User: My target is a DUF4160 domain-containing protein from Bacteroidota, possibly a single domain of it: MPKIYEYLGFIFYFYSNEHEPIHVHVTKAERESIFEIIMLNGQLLEIKKRKTKFKIPLTAREEKEILIFIEKYNKKIVDKWINFFILKKAIKTTKVNRKLK

The starting nanobody, numbered sequentially rather than by an antibody scheme, is: QVQLVESGGGLVQAGGSLRLSCAASGSISSFNAMGWYRQAPGKQRELVATILFSGSKTYADSVKGRFTISRDNAKNTVYLQMNSLKPEDTAVYYCRHINFRGRGYDDYWGQGTQVTVSS

Backbone model:
């Protein structure tokens, strides 16, 4: 599964299935949370956390950082999704070294 | 029902220019990703240019520096400016639009417009 971003020690990656809502897996250490990114009419509509069954989720503070990231990067995440799943292009991991506010 | 209509194709001499347009009819209020493809006789359809959700643009190596993709969201229209045309650019050009609709997406293709570049 392709890694798409590295941000403050978090790793973002896509799991498979181009027919599900766009979702990202975000890991740090052995913890993982999953976020659906719901887009409508060219705009971010909702970020929805999925329940995790088999892994300890990110902490509440960490998830707040991830929501800030997704609020700013949703369009670029969608670009990577389209490139990988729809256009069948390889995608590169992007590193973001600056803390977002 | 959404239909994509390409226009602006035609016959042009090598070195010339054409501007392709692709307008959506129907109830699309915005586009998430747009692209131009081309297919020459006896060849596979190939990607020419994309403009993605963030506005990021990509081009096939064979057209870099000569072709420019752009869009006008108010008109639901994508454009391909083609400069310094070569006989190798002769093909039917198709536009493609990808729209996210909440949980899913739609993948629309135009019917194509012929571009013929004479030597």
């Amino acid at each position: 599964m392709p890694k798409i971003y590295e941000y403050l020690g978090f790793i973002f990656y896509f799991y498979s299935n181009e027919h599900e809502p766009i979702h990202v897996h975000v890991t740090k250490a052995e913890r993982e949370s999953i976020f659906e990114i719901i887009m409508l009419n060219g705009q971010l509509l909702e970020i929805k956390k999925r329940k995790t069954k088999f892994k300890i989720p990110l902490t509440a503070r960490e998830e707040k950082e991830i929501l800030i990231f997704i609020e700013k990067y949703n369009k670029k995440i969608v670009d990577k999704w389209i490139n990988f799943f729809i256009l069948k292009k390889a995608i590169k991991t992007t590193k973001v070294n600056r803390k977002l506010k | 029902q959404v239909q994509l209509v390409e226009s602006g194709g035609g016959l042009v001499q090598a070195g010339g220019s054409l501007r392709l347009s692709c307008a959506a009819s129907g109830s699309i209020s915005s586009f998430n990703a747009m692209g131009w493809y081309r297919q020459a006789p006896g060849k596979q359809r190939e990607l020419v240019a994309t403009i993605l959700f963030s506005g990021s643009k990509t081009y096939a190596d064979s057209v870099k520096g000569r072709f420019t993709i752009s869009r006008d969201n108010a008109k639901n229209t994508v454009y391909l400016q083609m400069n310094s045309l070569k006989p190798e650019d002769t093909a039917v050009y198709y536009c493609r639009h990808i729209n996210f609709r909440g949980r899913g997406y739609d993948d629309y293709w135009g019917q194509g417009t012929q571009v013929t570049v004479s030597s």

How does it sit?

Expert: All structures and binding outcomes here come from computation, not experiment. The nanobody lies against a target helix and nearby loops. In CDR1, Ser30 hydrogen-bonds to the backbone of the target's Asn41 and Gly42. In CDR2, Leu52, Phe53 and Ser54 gather around the helix's Asp79. In CDR3, Ile98, Phe100 and Tyr105 cover the helix's Val78, Ile82 and Ile86, while Arg103 forms a salt bridge with the target's Glu36.

User: With that as the baseline, what does threonine in place of Ser56 do in the first round?

Expert: The mutation is predicted to be harmless, with no real gain. Either residue only grazes the target's Asp79, so the extra methyl probably has little to press against. Ser56 stays.

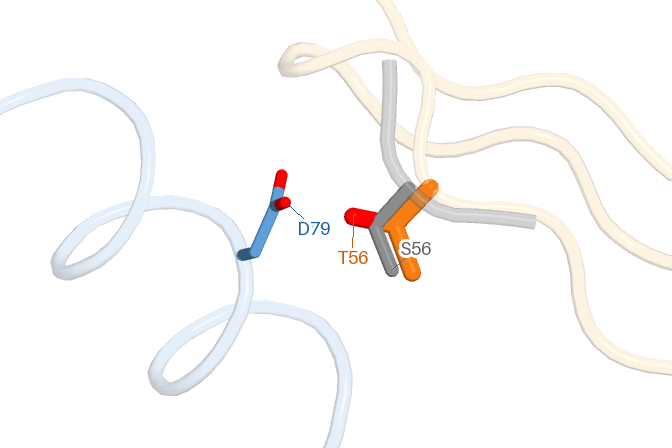
Threonine in place of Ser56 near the target's Asp79, with the old side chain gray, the new one orange and target residues blue. In every panel, a dashed line is a polar contact in that particular model; the text counts only contacts that most of the models share.

User: And threonine in place of Arg96?

Expert: Predicted affinity falls sharply. Arg96 only brushes the target's Ile86 and Leu87, yet the variant has no reliable pose. Those contacts don't explain the loss; the arginine may help shape CDR3.

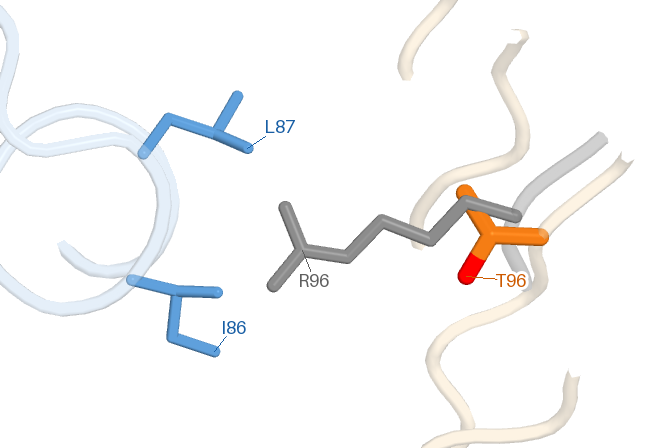
Threonine in place of Arg96, with the target's Ile86 and Leu87.

User: What about asparagine in place of Ser54?

Expert: It scores far below the baseline. Ser54 rests against the target's Lys75 and hydrogen-bonds to Asp79 through both backbone and hydroxyl. With asparagine, no dependable pose emerges. It is polar too, but perhaps too long for that geometry.

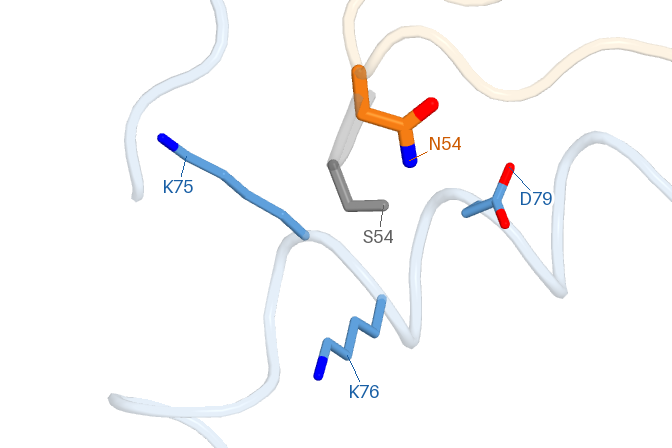
Asparagine in place of Ser54, with the target's Lys75, Lys76 and Asp79.

User: Suppose we put glycine in place of Leu52 and phenylalanine in place of Tyr105?

Expert: The pair is predicted to be very harmful. Leu52 lies against the target's Asp79 and Tyr105 against Ile86. Removing the leucine side chain and the tyrosine hydroxyl leaves the pose uncertain, and either could be responsible.

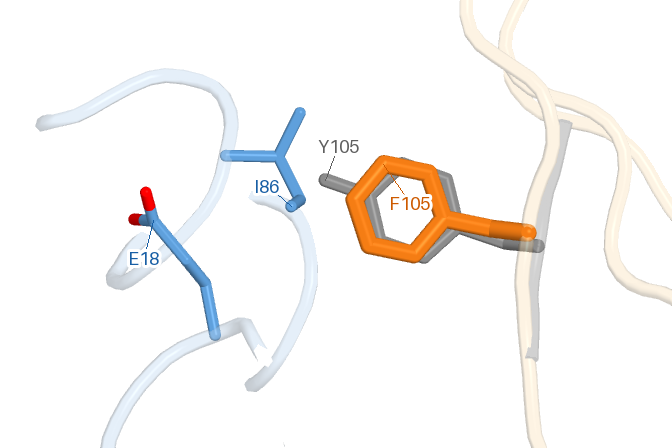
Phenylalanine in place of Tyr105, with the target's Glu18 and Ile86.

User: Valine in place of Arg96, with arginine in place of Tyr105?

Expert: The predicted effect is strongly negative, again without a trustworthy pose. A charged side chain may be a poor substitute for the ring on the target's Ile86, though replacing Arg96 alone, with threonine, is already costly.

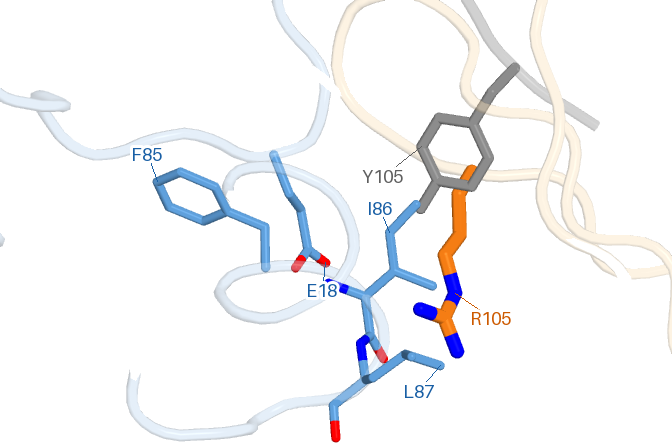
Arginine in place of Tyr105, laid onto the earlier design's pose, with the target's Glu18, Phe85, Ile86 and Leu87.

User: How about proline in place of Phe53 and valine in place of Ile98?

Expert: Predicted affinity is lower. Phe53 touches the target's Met39, Gly42, Lys75 and Val78, and its backbone bonds to Asp79. Proline, which has no backbone NH to donate, packs only against Ile82. Val98 keeps the Ile86 contact, so proline is the likelier cause, though the nanobody's Arg103 also loses its salt bridge.

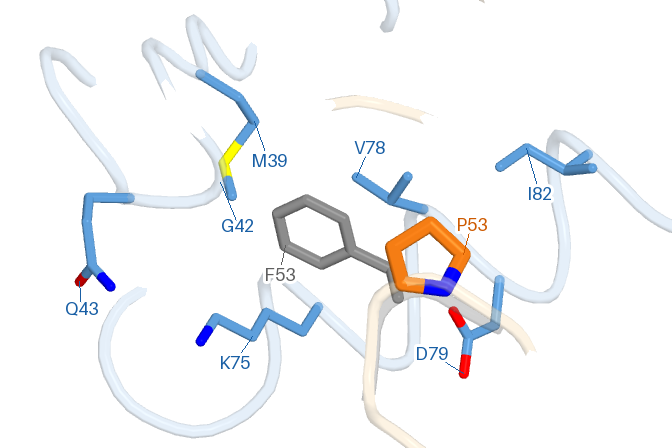
Proline in place of Phe53, with the target's Met39, Gly42, Lys75, Val78, Asp79 and Ile82.

User: Leucine in place of Phe100, together with tyrosine in place of Arg103?

Expert: Predicted affinity rises sharply, and this becomes the baseline. Phe100 reaches the target's Ile22, Val78 and Ile82, whereas leucine keeps just Ile82. Tyr103 lies against the target's Glu20, giving up arginine's Pro21 contact and Glu36 salt bridge but also ending its proximity to the like-charged Lys48. Less repulsion or an easier fit may help, but neither mutation can be credited alone.

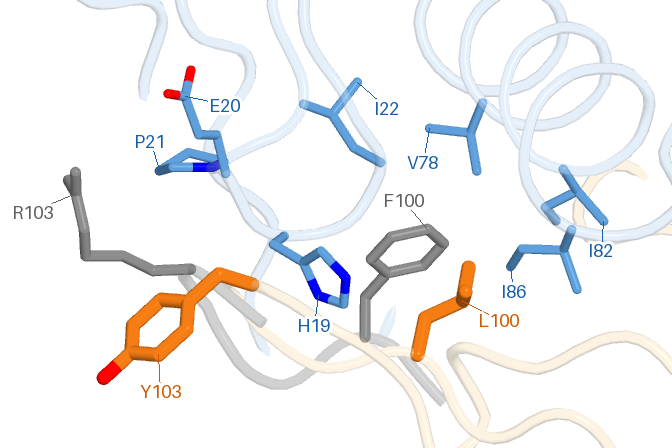
Leucine in place of Phe100 and tyrosine in place of Arg103, with the target's Glu20, Pro21, Ile22, Val78 and Ile82.

User: From there, leucine in place of Phe53?

Expert: That scores below the new baseline. Leucine retains the target's Gly42, Lys75, Val78 and Asp79 but misses Met39, and the nanobody's Phe31 comes away from Met39 and Val78. A ring seems to fill this mostly nonpolar patch better.

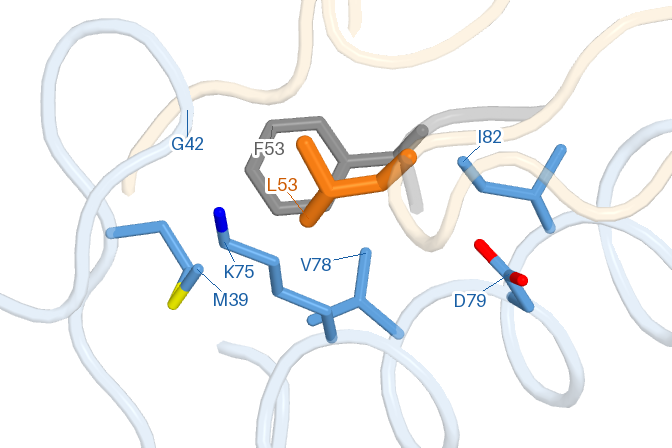
Leucine in place of Phe53, with the target's Met39, Gly42, Lys75, Val78 and Asp79.

User: Methionine in place of Phe53 and isoleucine in place of Ser54?

Expert: Predicted affinity falls a long way. Methionine loses the target's Met39 and Val78. Isoleucine packs against Asp79 but lacks the hydroxyl that bonds to it, and the nanobody's Leu100 leaves the target's Ile82. Both mutations may contribute.

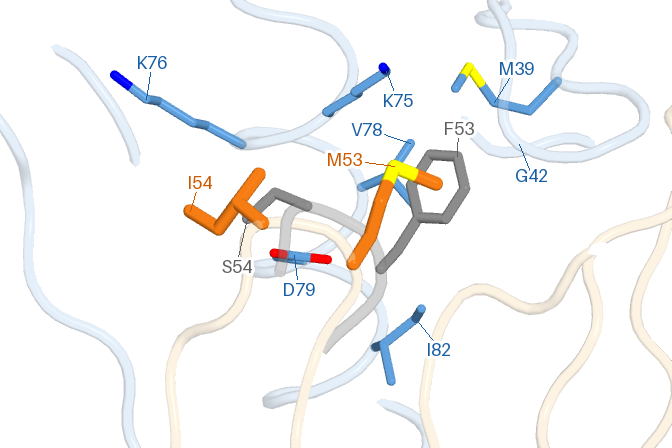
Methionine in place of Phe53 and isoleucine in place of Ser54, with the target's Met39, Lys75, Val78 and Asp79.

User: What happens with isoleucine in place of Leu52 and leucine in place of Gly102?

Expert: The predicted effect is heavily negative. Residue 52 moves from the target's Asp79 to Ile82, while residue 102 goes from skimming the target's Glu20 and Pro21 to touching Ile38. The nanobody's Phe53 loses Met39 and its bond to Asp79, suggesting that the pair shifts the whole fit.

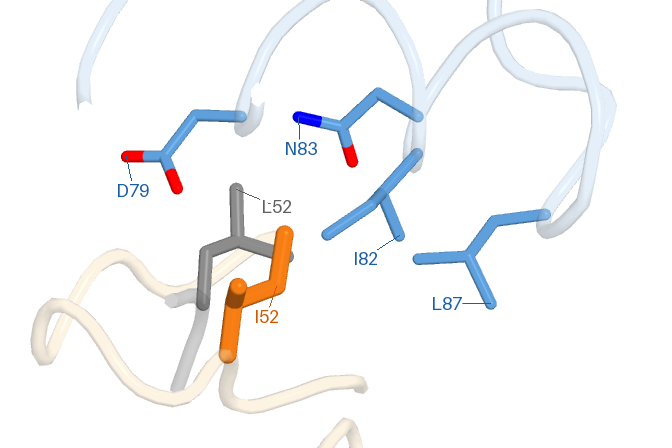
Isoleucine in place of Leu52, with the target's Asp79, Ile82, Asn83 and Leu87.

User: Tyrosine in place of Leu52, plus serine in place of Gly104?

Expert: This scores far below the baseline. Tyrosine keeps the target's Asp79, reaches Leu87 and hydrogen-bonds to Asn83. Gly104 just brushes the target's Glu18 and His19, while serine makes no lasting contact, and the nanobody's Ser30 loses its bond to Asn41. Either mutation might unsettle its loop.

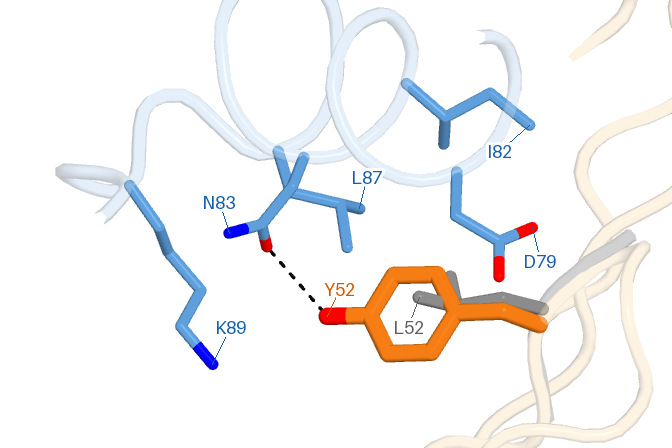
Tyrosine in place of Leu52, with the target's Asp79, Ile82, Asn83 and Leu87.

User: Histidine in place of Ser30 and threonine in place of Ser54?

Expert: Predicted affinity is much lower. Histidine leans on the target's Asn41 without serine's hydrogen bond to its backbone. Threonine preserves the Asp79 bonds, but the nanobody's Phe53 slips off Met39 and Val78, and Tyr103 off Glu20. Added bulk at either position could be the cause.

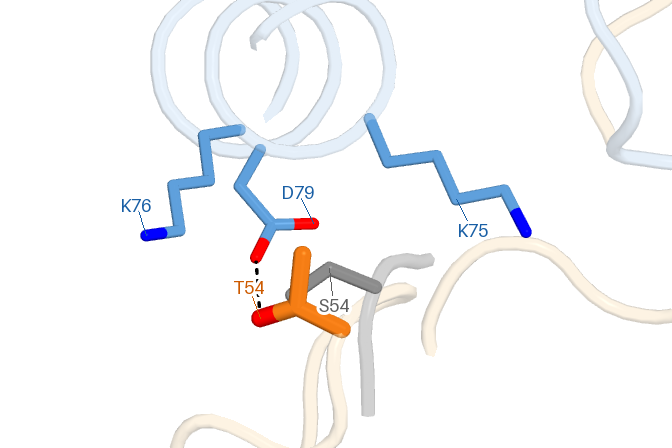
Threonine in place of Ser54, with the target's Lys75, Lys76 and Asp79.

User: Proline in place of Gly102?

Expert: Predicted affinity is essentially unchanged. Both residues sit at the fringe of the target's Glu20 and Pro21, and the loop apparently accepts proline's stiffness. The baseline keeps glycine.

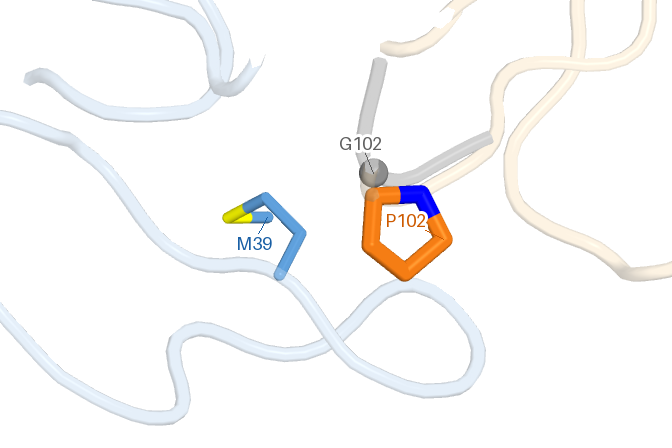
Proline in place of Gly102, with the target's Met39.

User: Valine in place of Ala33, with leucine in place of Tyr103?

Expert: Together they are predicted to be harmful. Valine still meets the target's Ile82, and leucine adds Pro21 to the Glu20 contact. However, the nanobody's Phe53 and Ser54 lose their backbone bonds to Asp79. The larger valine might push CDR2 off the helix, but this round doesn't isolate it.

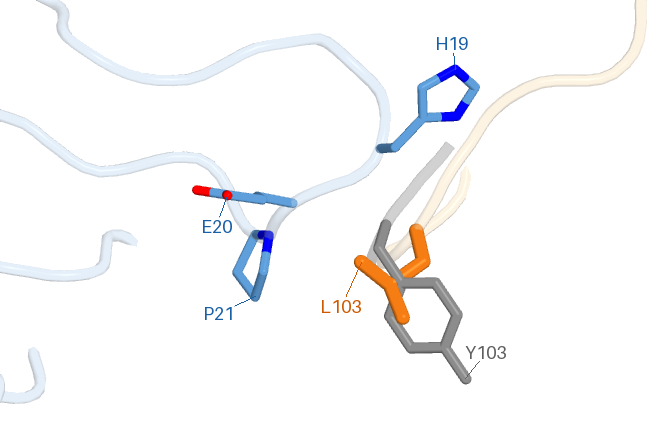
Leucine in place of Tyr103, with the target's His19, Glu20 and Pro21.

User: How does asparagine in place of Ser54 fare on the current baseline?

Expert: Again, predicted affinity falls steeply. Serine lies against the target's Lys75 and Lys76 and bonds to Asp79, while the asparagine variant cannot be placed with confidence. The altered CDR3 doesn't rescue it.

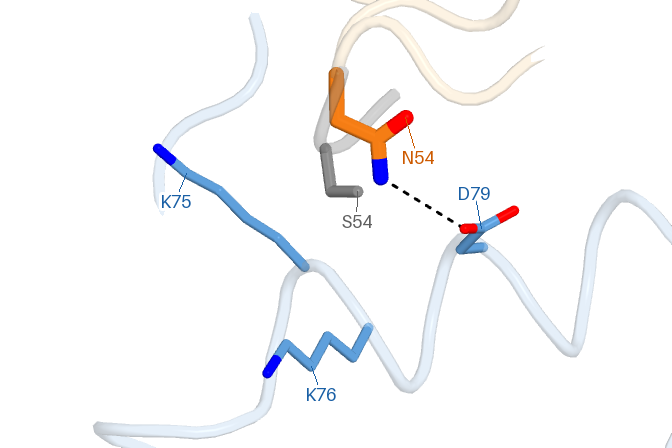
Asparagine in place of Ser54, with the target's Lys75, Lys76 and Asp79.

User: And glycine in place of Ser54?

Expert: It scores below the baseline, though less severely than asparagine. Glycine keeps the backbone bond to the target's Asp79 but loses the hydroxyl bond and the lysine contacts. The nanobody's Gly55 and Ser56 form new bonds to Asp79, perhaps compensating in part. Serine seems to offer both the size and the chemistry this spot needs.

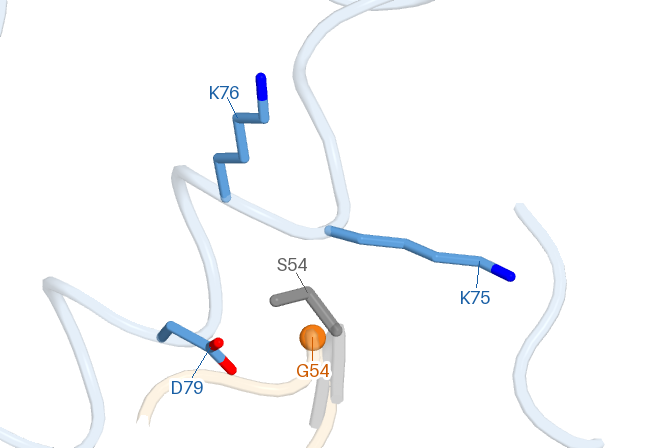
Glycine in place of Ser54, with the target's Lys75, Lys76 and Asp79.

User: What about arginine in place of Leu100?

Expert: The mutation is predicted to be very harmful. Arginine abandons the target's Ile82, lies against Ile22 and Trp81, and hydrogen-bonds to the backbone of Glu18 and Glu20. Those bonds probably don't repay the cost of bringing a charge among nonpolar side chains.

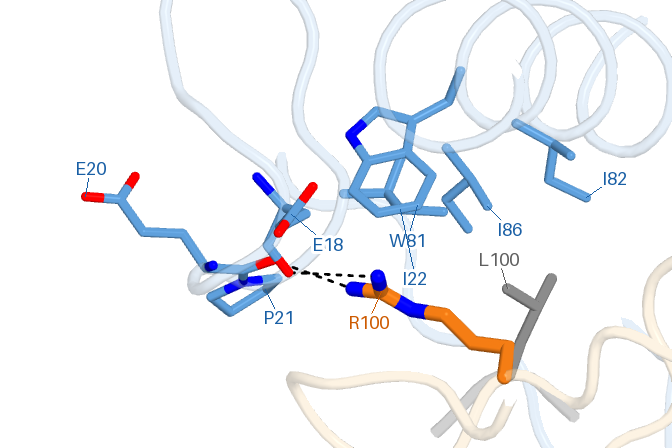
Arginine in place of Leu100, with the target's Glu18, Glu20, Ile22, Trp81 and Ile82.

User: Tyrosine in place of Phe53?

Expert: Predicted affinity rises, making this the baseline. Tyrosine keeps the ring against the target's Met39, Lys75 and Val78, along with the backbone bond to Asp79. It gives up Gly42, whose backbone now bonds to the nanobody's Ser30 and Asn32, while Phe31 leaves Met39 and Val78. The new hydroxyl shows no hydrogen bond to the target, so the gain may come from CDR1 resettling.

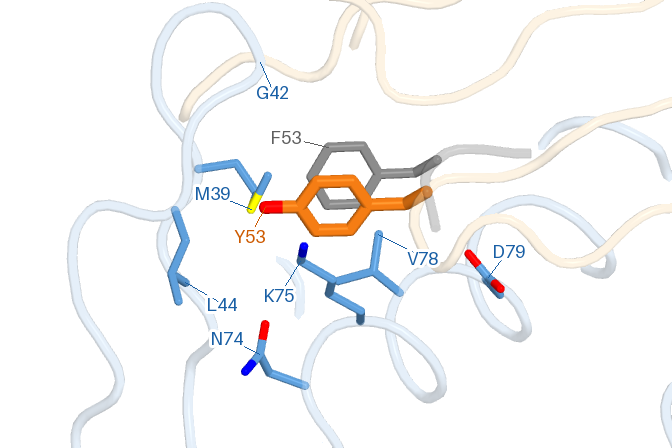
Tyrosine in place of Phe53, with the target's Met39, Gly42, Lys75, Val78 and Asp79.

User: Phenylalanine in place of Leu52?

Expert: The predicted effect is strongly negative. The ring extends beyond the target's Asp79 to Ile82, Asn83 and Leu87, but the nanobody's Ser30 and Asn32 lose their bonds to Gly42. Broader packing here seems to cost a better fit elsewhere, so Leu52 stays.

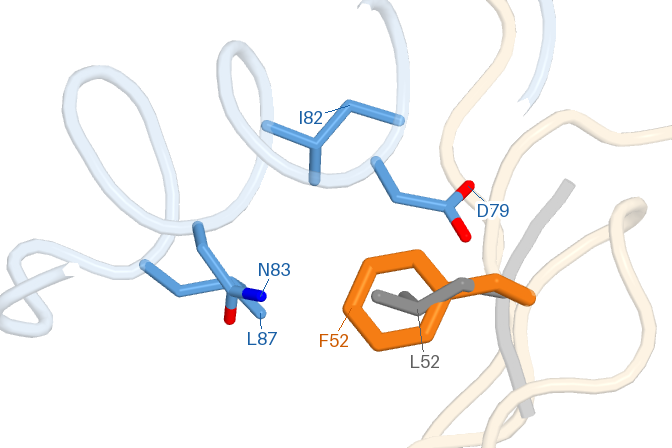
Phenylalanine in place of Leu52, with the target's Asp79, Ile82, Asn83 and Leu87.

User: Which design is best overall?

Expert: The one carrying Tyr53, Leu100 and Tyr103, which scores far above the start and has a confidently predicted interface: QVQLVESGGGLVQAGGSLRLSCAASGSISSFNAMGWYRQAPGKQRELVATILYSGSKTYADSVKGRFTISRDNAKNTVYLQMNSLKPEDTAVYYCRHINLRGYGYDDYWGQGTQVTVSS

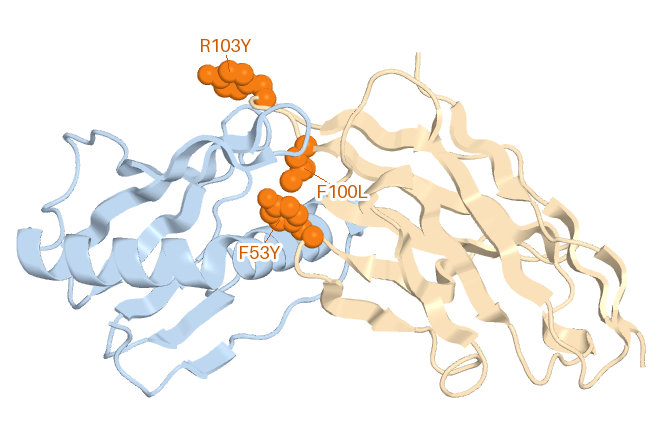
The whole final complex, with the target pale blue, the nanobody pale orange and side chains that differ from the start as orange spheres.

User: So what does this target want from a binder?

Expert: The predictions favor a close fit around the target's Asp79. That means leucine at binder position 52, an aromatic ring at 53, preferably tyrosine, against Met39, Lys75 and Val78, and a small serine at 54 to hydrogen-bond to the aspartate.

They also favor nonpolar cover for the target's Ile82, from Ala33 and Leu100, and for Ile86, from Ile98 and Tyr105. Tyr103, favored jointly with Leu100, lies on the target's Glu20 and Pro21. In the final model, the backbone of the target's Met39, Asn41 and Gly42 is held by hydrogen bonds from the nanobody's Ser30 and Asn32 and the backbones of Leu100 and Gly102.

On the binder, the predictions argue against a ring at 52, losing the ring at 53, replacing Ser54 or Arg96, and a positive charge at 100. Extra contacts are expected to add little when they disturb the hydrogen bonds around them.